The starting design was an antibody Fv directed at the bacterial acyl carrier protein AcpXL, sitting across two helical stretches and the loop between them. All structures and binding outcomes here came from a model; none was measured.

Target sequence: MAQQVEPQVLALLERYNPKKIEVTRETALGDDLNIDSVAAMDVVMEIEDMFEIDVPINQVADLRTVGDLVDLVRRQVEKD

Starting design: VH: EVQLVESGGGLVQPGGSLRLSCAASGFTFSDYAMVWVRQAPGKGLEWVAFIYLDGSNTYYADTMKGRFTISRDNSKNTLYLQMNSLRAEDTAVYYCTRSDYTSFYLDVWGQGTLVTVSS VL: DIQMTQSPSSLSASVGDRVTITCSASSSVGRVYWYQQKPGKSPKPWIYRTSKLQSGVPSRFSGSGSGTDFTLTISSLQPEDFATYYCQHRNYSSLTFGQGTKVEIK

In silico complex, binder last:
Amino acid sequence: MAQQVEPQVLALLERYNPKKIEVTRETALGDDLNIDSVAAMDVVMEIEDMFEIDVPINQVADLRTVGDLVDLVRRQVEKD
Amino acid sequence: EVQLVESGGGLVQPGGSLRLSCAASGFTFSDYAMVWVRQAPGKGLEWVAFIYLDGSNTYYADTMKGRFTISRDNSKNTLYLQMNSLRAEDTAVYYCTRSDYTSFYLDVWGQGTLVTVSS
Amino acid sequence: DIQMTQSPSSLSASVGDRVTITCSASSSVGRVYWYQQKPGKSPKPWIYRTSKLQSGVPSRFSGSGSGTDFTLTISSLQPEDFATYYCQHRNYSSLTFGQGTKVEIK
Repeated sequence: MAQQVEPQVLALLERYNPKKIEVTRETALGDDLNIDSVAAMDVVMEIEDMFEIDVPINQVADLRTVGDLVDLVRRQVEKD
Repeated sequence: EVQLVESGGGLVQPGGSLRLSCAASGFTFSDYAMVWVRQAPGKGLEWVAFIYLDGSNTYYADTMKGRFTISRDNSKNTLYLQMNSLRAEDTAVYYCTRSDYTSFYLDVWGQGTLVTVSS
Repeated sequence: DIQMTQSPSSLSASVGDRVTITCSASSSVGRVYWYQQKPGKSPKPWIYRTSKLQSGVPSRFSGSGSGTDFTLTISSLQPEDFATYYCQHRNYSSLTFGQGTKVEIK
């Protein structure tokens, strides 16, 4: 399950990619996908439901890139 | 013990103003988004406003915009609702509530404070 | 904004009956929450993330649904389940309750 985290997160982020840019781990959530720290709450709720995990809201503020998000999700999945 | 205690409700004339307070205890207040919800007598629950952790982001129901202001003082563990230009339809019990840290449902509710707008 | 419409607005049922309350969203949502409120009391969290029971909620309660249609089910109604139930949706900038479903015991 941890090895499928990145593909699933990337697939979810396509709903937030109207400009159809290439999304990589280095893609900036704010600058490239227009997902600021507050709007990321919606992405986090989808992730929680997709992976059956809990994501503390205070860890969301530190996210800058898609890779940061993937790594956060991977850590939460591996705790369980 | 996690607690939310509202205060500041009362009788006020139409066009008047009132400031509600909610004292929080038993948890790290600054880690939680906070919400005001109201309920008119015999009616359902209606969201008023919510405010994010550091107070920099606030959101309001459309019917409240321009008249109500949500704020927080994290050093005093207190949530506020400033209500201006009050109308009879603002008569309700106002609840202070906390948004859960991970799942974001309203997990803790105060007892509410009654606001009555009447001449 | 997403609107949440509950059905029915009220119902009466006998102890032991299976009760189902529905909540319909005006457009697709990822999850809903449910609250129980008894007369004269503050609402209580009841079901979160569509199907997860809050601590202390009896196992006769369940939640399900996806997209626009969600349900709260009581498998065998008990006298203490007399209350009004509200569904709720939120996103980062708004929060919406259904109008409520009052459950009365015959």

Numbering is sequential along each chain, and residues without a heavy-chain or light-chain label are the target's. The heavy-chain loops covered a hydrophobic surface formed by Val38, Met41, Val44, Met45 and Ile57, and reached along the stretch from Asp54 to Asn58. Beside them, light-chain Arg31, Arg49 and Lys52 faced an acidic patch of Glu48, Asp49, Glu52 and Asp54.

## Trial 1

The light chain received lysine in place of Gly30, isoleucine in place of Arg90 and histidine in place of Tyr92. The glycine had grazed Asp49, the arginine had rested on Met41, and the tyrosine had covered Val38, Ala39 and Asp42, with a backbone hydrogen bond to the last. Predicted binding was greatly reduced. No reliable pose emerged, so lost helix packing was only a possible cause.

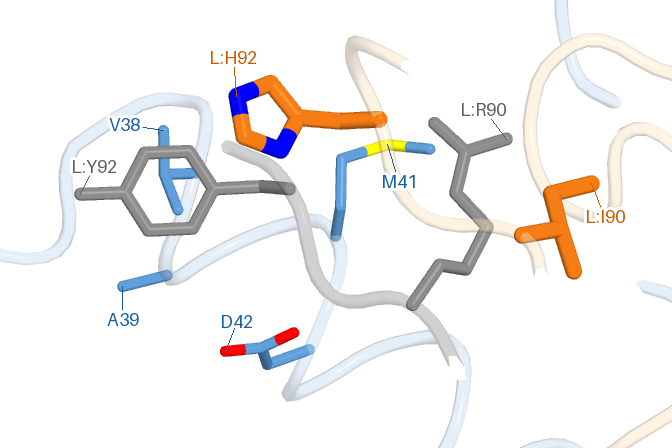
Histidine in place of light-chain Tyr92 and isoleucine in place of Arg90, near target Val38, Met41 and Asp42, with old side chains gray, new ones orange and target residues blue. The close-ups each come from a single predicted structure, whose polar contacts are dashed; the text follows the consensus of the predictions, so the two can differ.

## Trial 2

Aspartate in place of heavy-chain Tyr52 and tryptophan in place of heavy-chain Tyr101 came with phenylalanine in place of light-chain Tyr92. The first tyrosine had touched Val38, Met41 and Ile57, the second had lain along Pro56 with hydrogen bonds to Ile57 and Asn58, and the third had covered Val38, Ala39 and Asp42. The variant was predicted to bind far worse and could not be placed with confidence. A carboxylate against hydrophobic residues was a plausible liability.

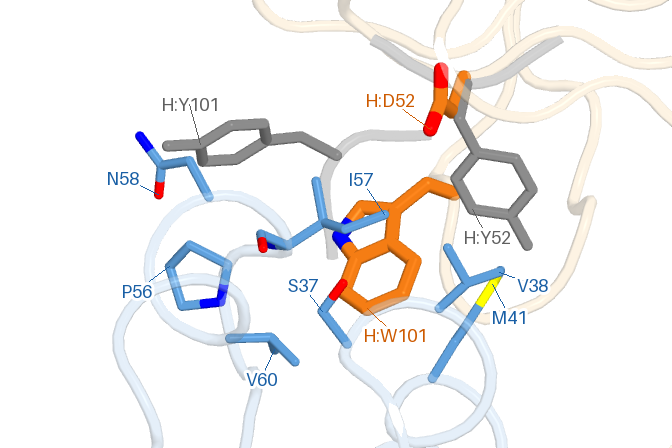
Tryptophan in place of heavy-chain Tyr101 and aspartate in place of Tyr52, overlaid on the earlier pose near target Met41, Pro56 and Ile57.

## Trial 3

The replacements were glutamate in place of heavy-chain Asp31, serine in place of heavy-chain Thr102 and tyrosine in place of light-chain Arg31. The aspartate had brushed Ile57 and Asn58, the threonine had touched Asp54 through Pro56, and the arginine had engaged Met45 and formed salt bridges with Glu48 and Asp49. The predicted effect was strongly negative. The pose was uncertain, but tyrosine could not have supplied those salt bridges.

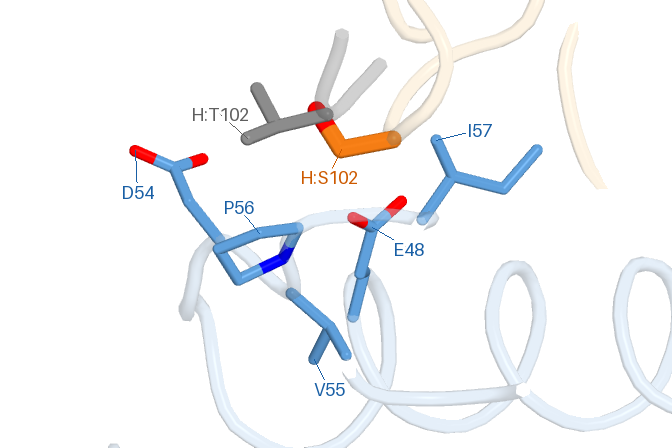
Serine in place of heavy-chain Thr102, overlaid on the earlier pose near target Asp54, Val55 and Pro56.

## Trial 4

Methionine in place of heavy-chain Phe104 accompanied serine in place of light-chain Asn91. The phenylalanine had nestled among Met41, Val44, Met45 and Ile57, while the asparagine had only skimmed Asp42 and Met45. Predicted affinity decreased sharply, and the model settled on no dependable arrangement. A flexible methionine may have filled the hydrophobic site less well than the ring.

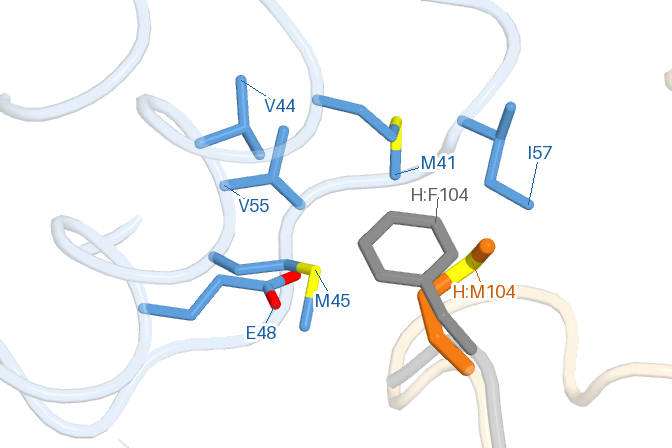
Methionine in place of heavy-chain Phe104, near target Met41, Val44, Met45 and Ile57.

## Trial 5

This trial combined valine in place of heavy-chain Tyr52, tyrosine in place of heavy-chain Phe104 and lysine in place of light-chain Arg49. Both original rings had touched Met41 and Ile57. The arginine had lain against Glu48, hydrogen-bonded to the backbone of Glu48 and Ile53, and paired with Asp49 and Asp54. The combination was predicted to be severely damaging. Without a trustworthy pose, contacts could not explain why.

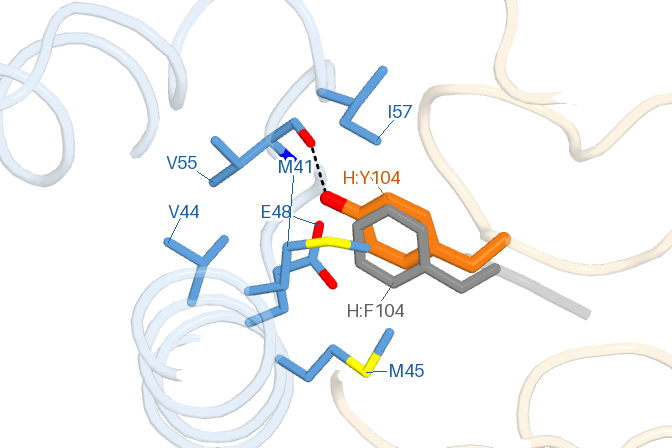
Tyrosine in place of heavy-chain Phe104, near target Met41, Met45, Glu48 and Ile57.

## Trial 6

Tyrosine in place of heavy-chain Phe104 and lysine in place of light-chain Arg49 were next tried alone, altering the same hydrophobic contacts and polar network. This design was predicted to bind much worse than the start.

The tyrosine hydrogen-bonded to Glu48 and the Val55 backbone but left Met41 and Val44. The lysine kept only the Asp54 salt bridge, consistent with an amine being unable to bridge as many acceptors as a guanidinium group. Either loss could have mattered.

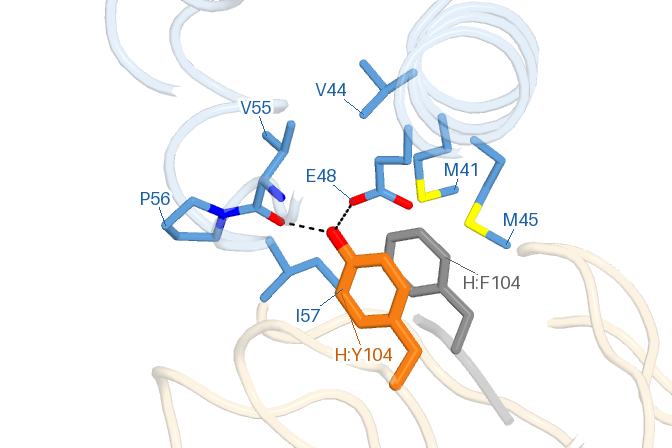
Tyrosine in place of heavy-chain Phe104, near target Met45, Glu48, Val55 and Ile57.

## Trial 7

The heavy chain took phenylalanine in place of Tyr52 and valine in place of Leu53, and the light chain arginine in place of Tyr33. The first two originals had shared Ile57, the tyrosine also reaching Val38 and Met41; the third had grazed Met45. Predicted binding was heavily reduced. No credible pose was found, leaving the cause unresolved.

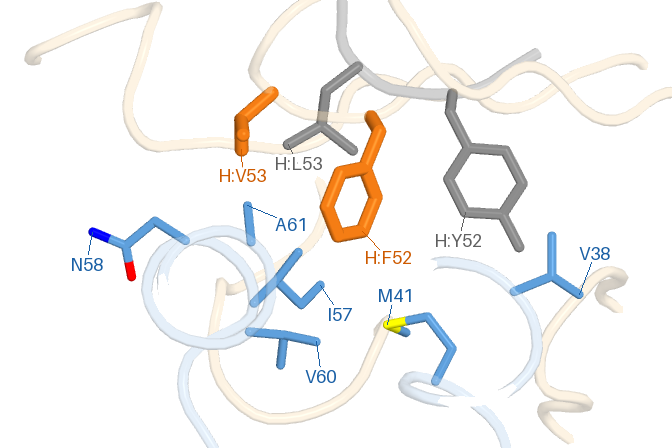
Phenylalanine in place of heavy-chain Tyr52 and valine in place of Leu53, near target Val38, Met41 and Ile57.

## Trial 8

Both replacements were in the heavy chain: glutamine in place of Thr102, which had touched the target's loop, and valine in place of Phe104, which had occupied the hydrophobic site. Predicted affinity decreased.

The pose shifted, bringing the glutamine against Met41, Val44, Ile57 and Val60, while the valine made no lasting contact. Heavy-chain Tyr101 lost its backbone bond to Ile57. A polar amide was probably a poor occupant for the surface the ring had vacated.

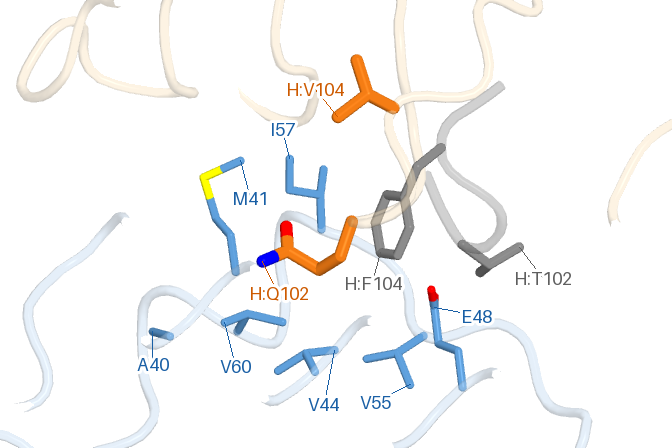
Glutamine in place of heavy-chain Thr102 and valine in place of Phe104, with the old binder overlaid on the new pose near target Met41, Val44 and Ile57.

## Trial 9

Threonine in place of heavy-chain Tyr52 and valine in place of heavy-chain Thr102 joined lysine in place of light-chain Arg49. The originals had contacted the hydrophobic surface, the loop and the acidic patch, respectively. The predicted effect was large and negative, with no well-defined pose. All three variants carrying this lysine had fared badly, casting suspicion on it without isolating it.

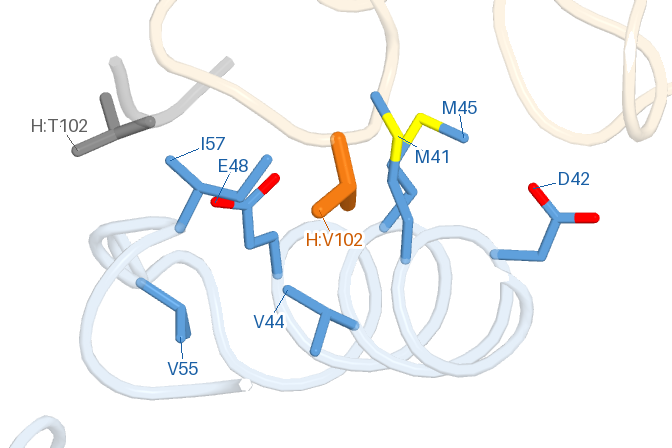
Valine in place of heavy-chain Thr102, overlaid on the earlier pose near target Met41, Val55 and Ile57.

## Trial 10

The heavy chain received isoleucine in place of Tyr52 and phenylalanine in place of Asp100, and the light chain histidine in place of framework Tyr48. Of the originals, only the first had steadily touched the target, at Val38, Met41 and Ile57. Predicted binding was improved, and all three were carried forward in the best design so far.

In a shifted pose, the phenylalanine lay against Pro56 and took over the backbone bond to Ile57 from heavy-chain Tyr101. Heavy-chain Asp31 gained a hydrogen bond to Asn58. The isoleucine merely brushed Ile57, and the histidine Asp54. Exchanging a carboxylate near an acidic protein for a ring that could stack on proline may have helped, though no replacement was tested alone.

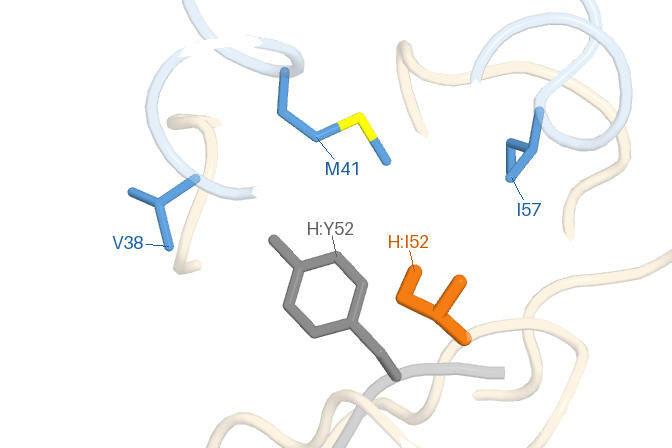
Isoleucine in place of heavy-chain Tyr52, near target Val38, Met41 and Ile57.

## Trial 11

Phenylalanine in place of heavy-chain Leu53 and valine in place of heavy-chain Thr102 came with serine in place of light-chain Tyr92. In the shifted pose, the leucine had touched Ile57 and Asn58, and the tyrosine Val38, Met41 and Asp42. The threonine had sat among Met41, Val55 and Ile57, hydrogen-bonding to Glu48 and the Val55 backbone. The set was predicted to be advantageous and was kept.

The valine gave up the Glu48 bond but preserved the backbone bond and added Val44 and Met45. The phenylalanine extended to Ala61, while the serine only skimmed Asp42 and Met45. Better hydrophobic packing was the likely gain. The same valine had appeared in trial 9, with different partners and before the shift, so context evidently mattered.

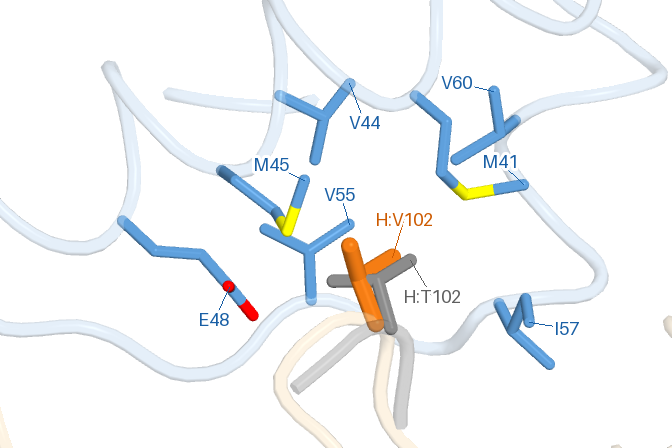
Valine in place of heavy-chain Thr102, near target Met41, Val44, Met45, Val55 and Ile57.

## Trial 12

Aspartate in place of heavy-chain Ser103, which had grazed Glu48 and Asp54, accompanied glutamine in place of light-chain Arg31 and glutamate in place of light-chain Arg49. The first arginine had by now paired with Asp49 and Asp54 and bonded to the Glu48 and Ile53 backbone; the second with Asp54, Asp80 and the Glu52 backbone. Against the best design so far, predicted affinity decreased steeply. No reliable pose remained, plausibly because two positive charges were removed and two negative ones added opposite the acidic patch.

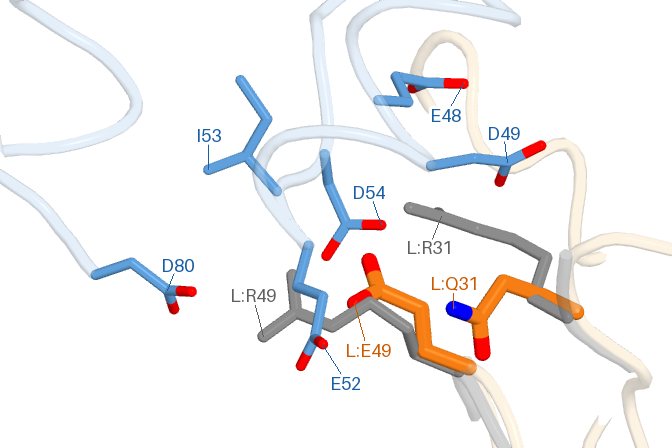
Glutamine in place of light-chain Arg31 and glutamate in place of Arg49, overlaid on the earlier pose near target Asp49, Glu52, Asp54 and Asp80.

## Trial 13

The heavy chain took glycine in place of Val102 and arginine in place of Ser103, and the light chain asparagine in place of His48. The valine had filled the hydrophobic site, whereas the other two had lightly touched the acidic patch. The variant was predicted to bind far worse, and its placement was uncertain. Glycine would presumably have emptied the site and loosened the loop.

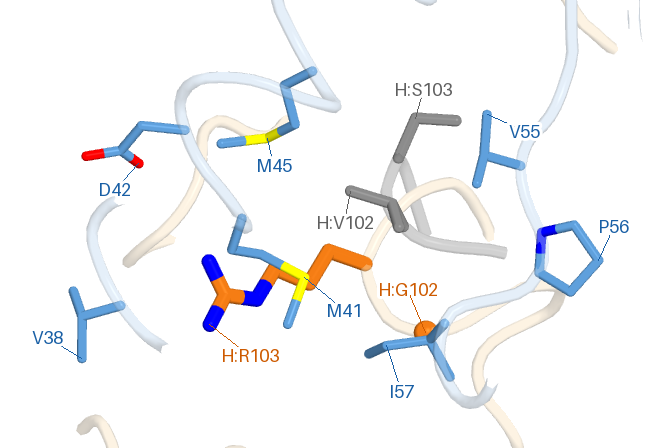
Glycine in place of heavy-chain Val102 and arginine in place of Ser103, overlaid on the earlier pose near target Met41, Met45 and Val55.

## Trial 14

Aspartate in place of each of heavy-chain Ala33 and Ser99, both marginally touching Ile57, came with arginine in place of light-chain Ser92, which had skimmed Asp42 and Met45. These replacements were predicted to be highly damaging.

Both aspartates pressed against Ile57, heavy-chain Ile52 and Phe53 lost their hold on it, and the arginine lay on Met41. Burying charges against hydrophobic side chains was the probable cost.

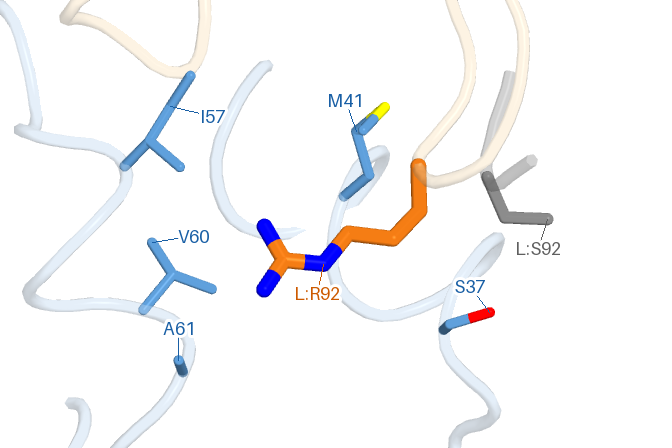
Arginine in place of light-chain Ser92, with the old binder overlaid on the new pose near target Ser37, Met41 and Ile57.

## Trial 15

Isoleucine went in place of heavy-chain Asn57, which had brushed Ser37 and Val38, and in place of light-chain Val29, which had made no steady contact. The predicted effect was positive, and both were retained.

The heavy-chain isoleucine settled against Ser37, Val38 and Met41, while the light-chain one stayed clear of the target. Wider nonpolar coverage of the helix was the simplest explanation, although an indirect light-chain contribution could not be excluded.

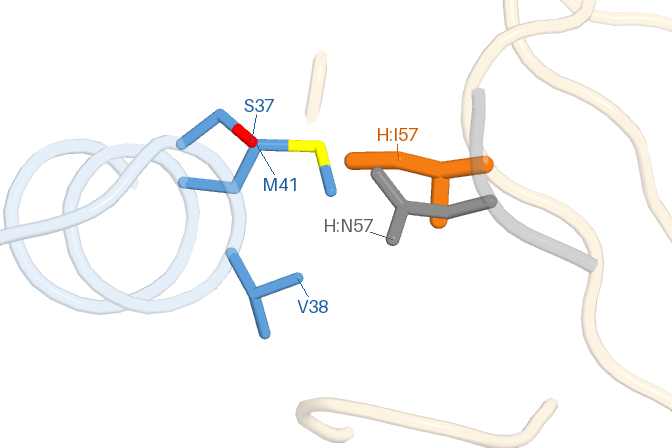
Isoleucine in place of heavy-chain Asn57, near target Ser37, Val38 and Met41.

## Trial 16

The replacements were isoleucine in place of heavy-chain Ala33, methionine in place of heavy-chain Val102 and isoleucine in place of light-chain Arg31. The alanine had rested on Ile57, the valine had filled the hydrophobic site, and the arginine had gripped the acidic patch. Predicted binding was greatly reduced relative to the best design so far.

The methionine reached Met41, Val44 and Val60 but lost Met45, Ile57 and the Val55 backbone bond. The heavy-chain isoleucine only grazed Met41, and the light-chain one touched Asp49 without any polar bond. Extra bulk and lost salt bridges may both have contributed.

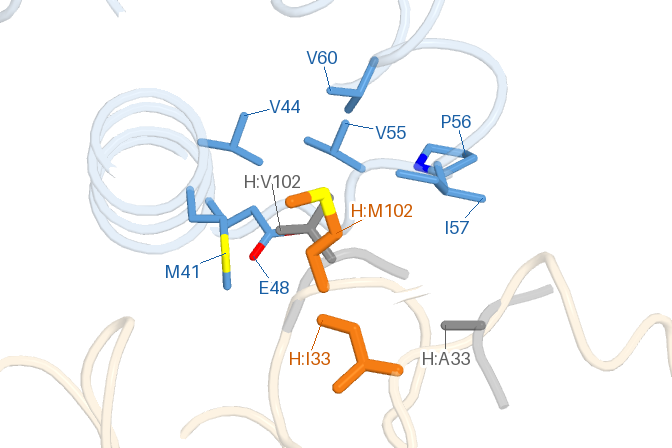
Methionine in place of heavy-chain Val102 and isoleucine in place of Ala33, near target Met41, Val44, Val55 and Ile57.

## The final design

The best design overall came from trial 15 and included the replacements of trials 10 and 11. It was predicted to bind far better than the start, with a confidently modelled interface.

Final design: VH: EVQLVESGGGLVQPGGSLRLSCAASGFTFSDYAMVWVRQAPGKGLEWVAFIIFDGSITYYADTMKGRFTISRDNSKNTLYLQMNSLRAEDTAVYYCTRSFYVSFYLDVWGQGTLVTVSS VL: DIQMTQSPSSLSASVGDRVTITCSASSSIGRVYWYQQKPGKSPKPWIHRTSKLQSGVPSRFSGSGSGTDFTLTISSLQPEDFATYYCQHRNSSSLTFGQGTKVEIK

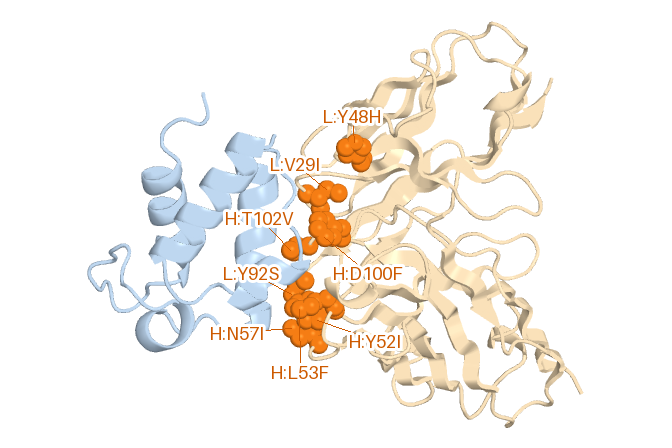
The final complex, with the target pale blue, the binder pale orange and side chains that differ from the start as orange spheres.

## What the target wants

The predictions favored nonpolar cover for the surface around Met41 and Ile57. A compact valine suited heavy-chain position 102, surrounded by heavy-chain Ala33, Ile52, Phe53, Ile57 and Phe104. Along the target's loop, heavy-chain Phe100 and Tyr101 laid rings against Pro56, while backbone bonds from heavy-chain positions 100 and 102 held Ile57 and Val55. At the edges, heavy-chain Asp31 hydrogen-bonded to Asn58, and light-chain Ser92 to Asp42.

The acidic patch favored arginine at light-chain positions 31 and 49, where it could engage both carboxylates and backbone. The predictions argued against losing either arginine, even to lysine at 49, against adding carboxylates beside Ile57 or the acidic patch, and against glycine or long side chains at heavy-chain position 102. Because replacements always came in groups, these preferences remained inferences about combinations.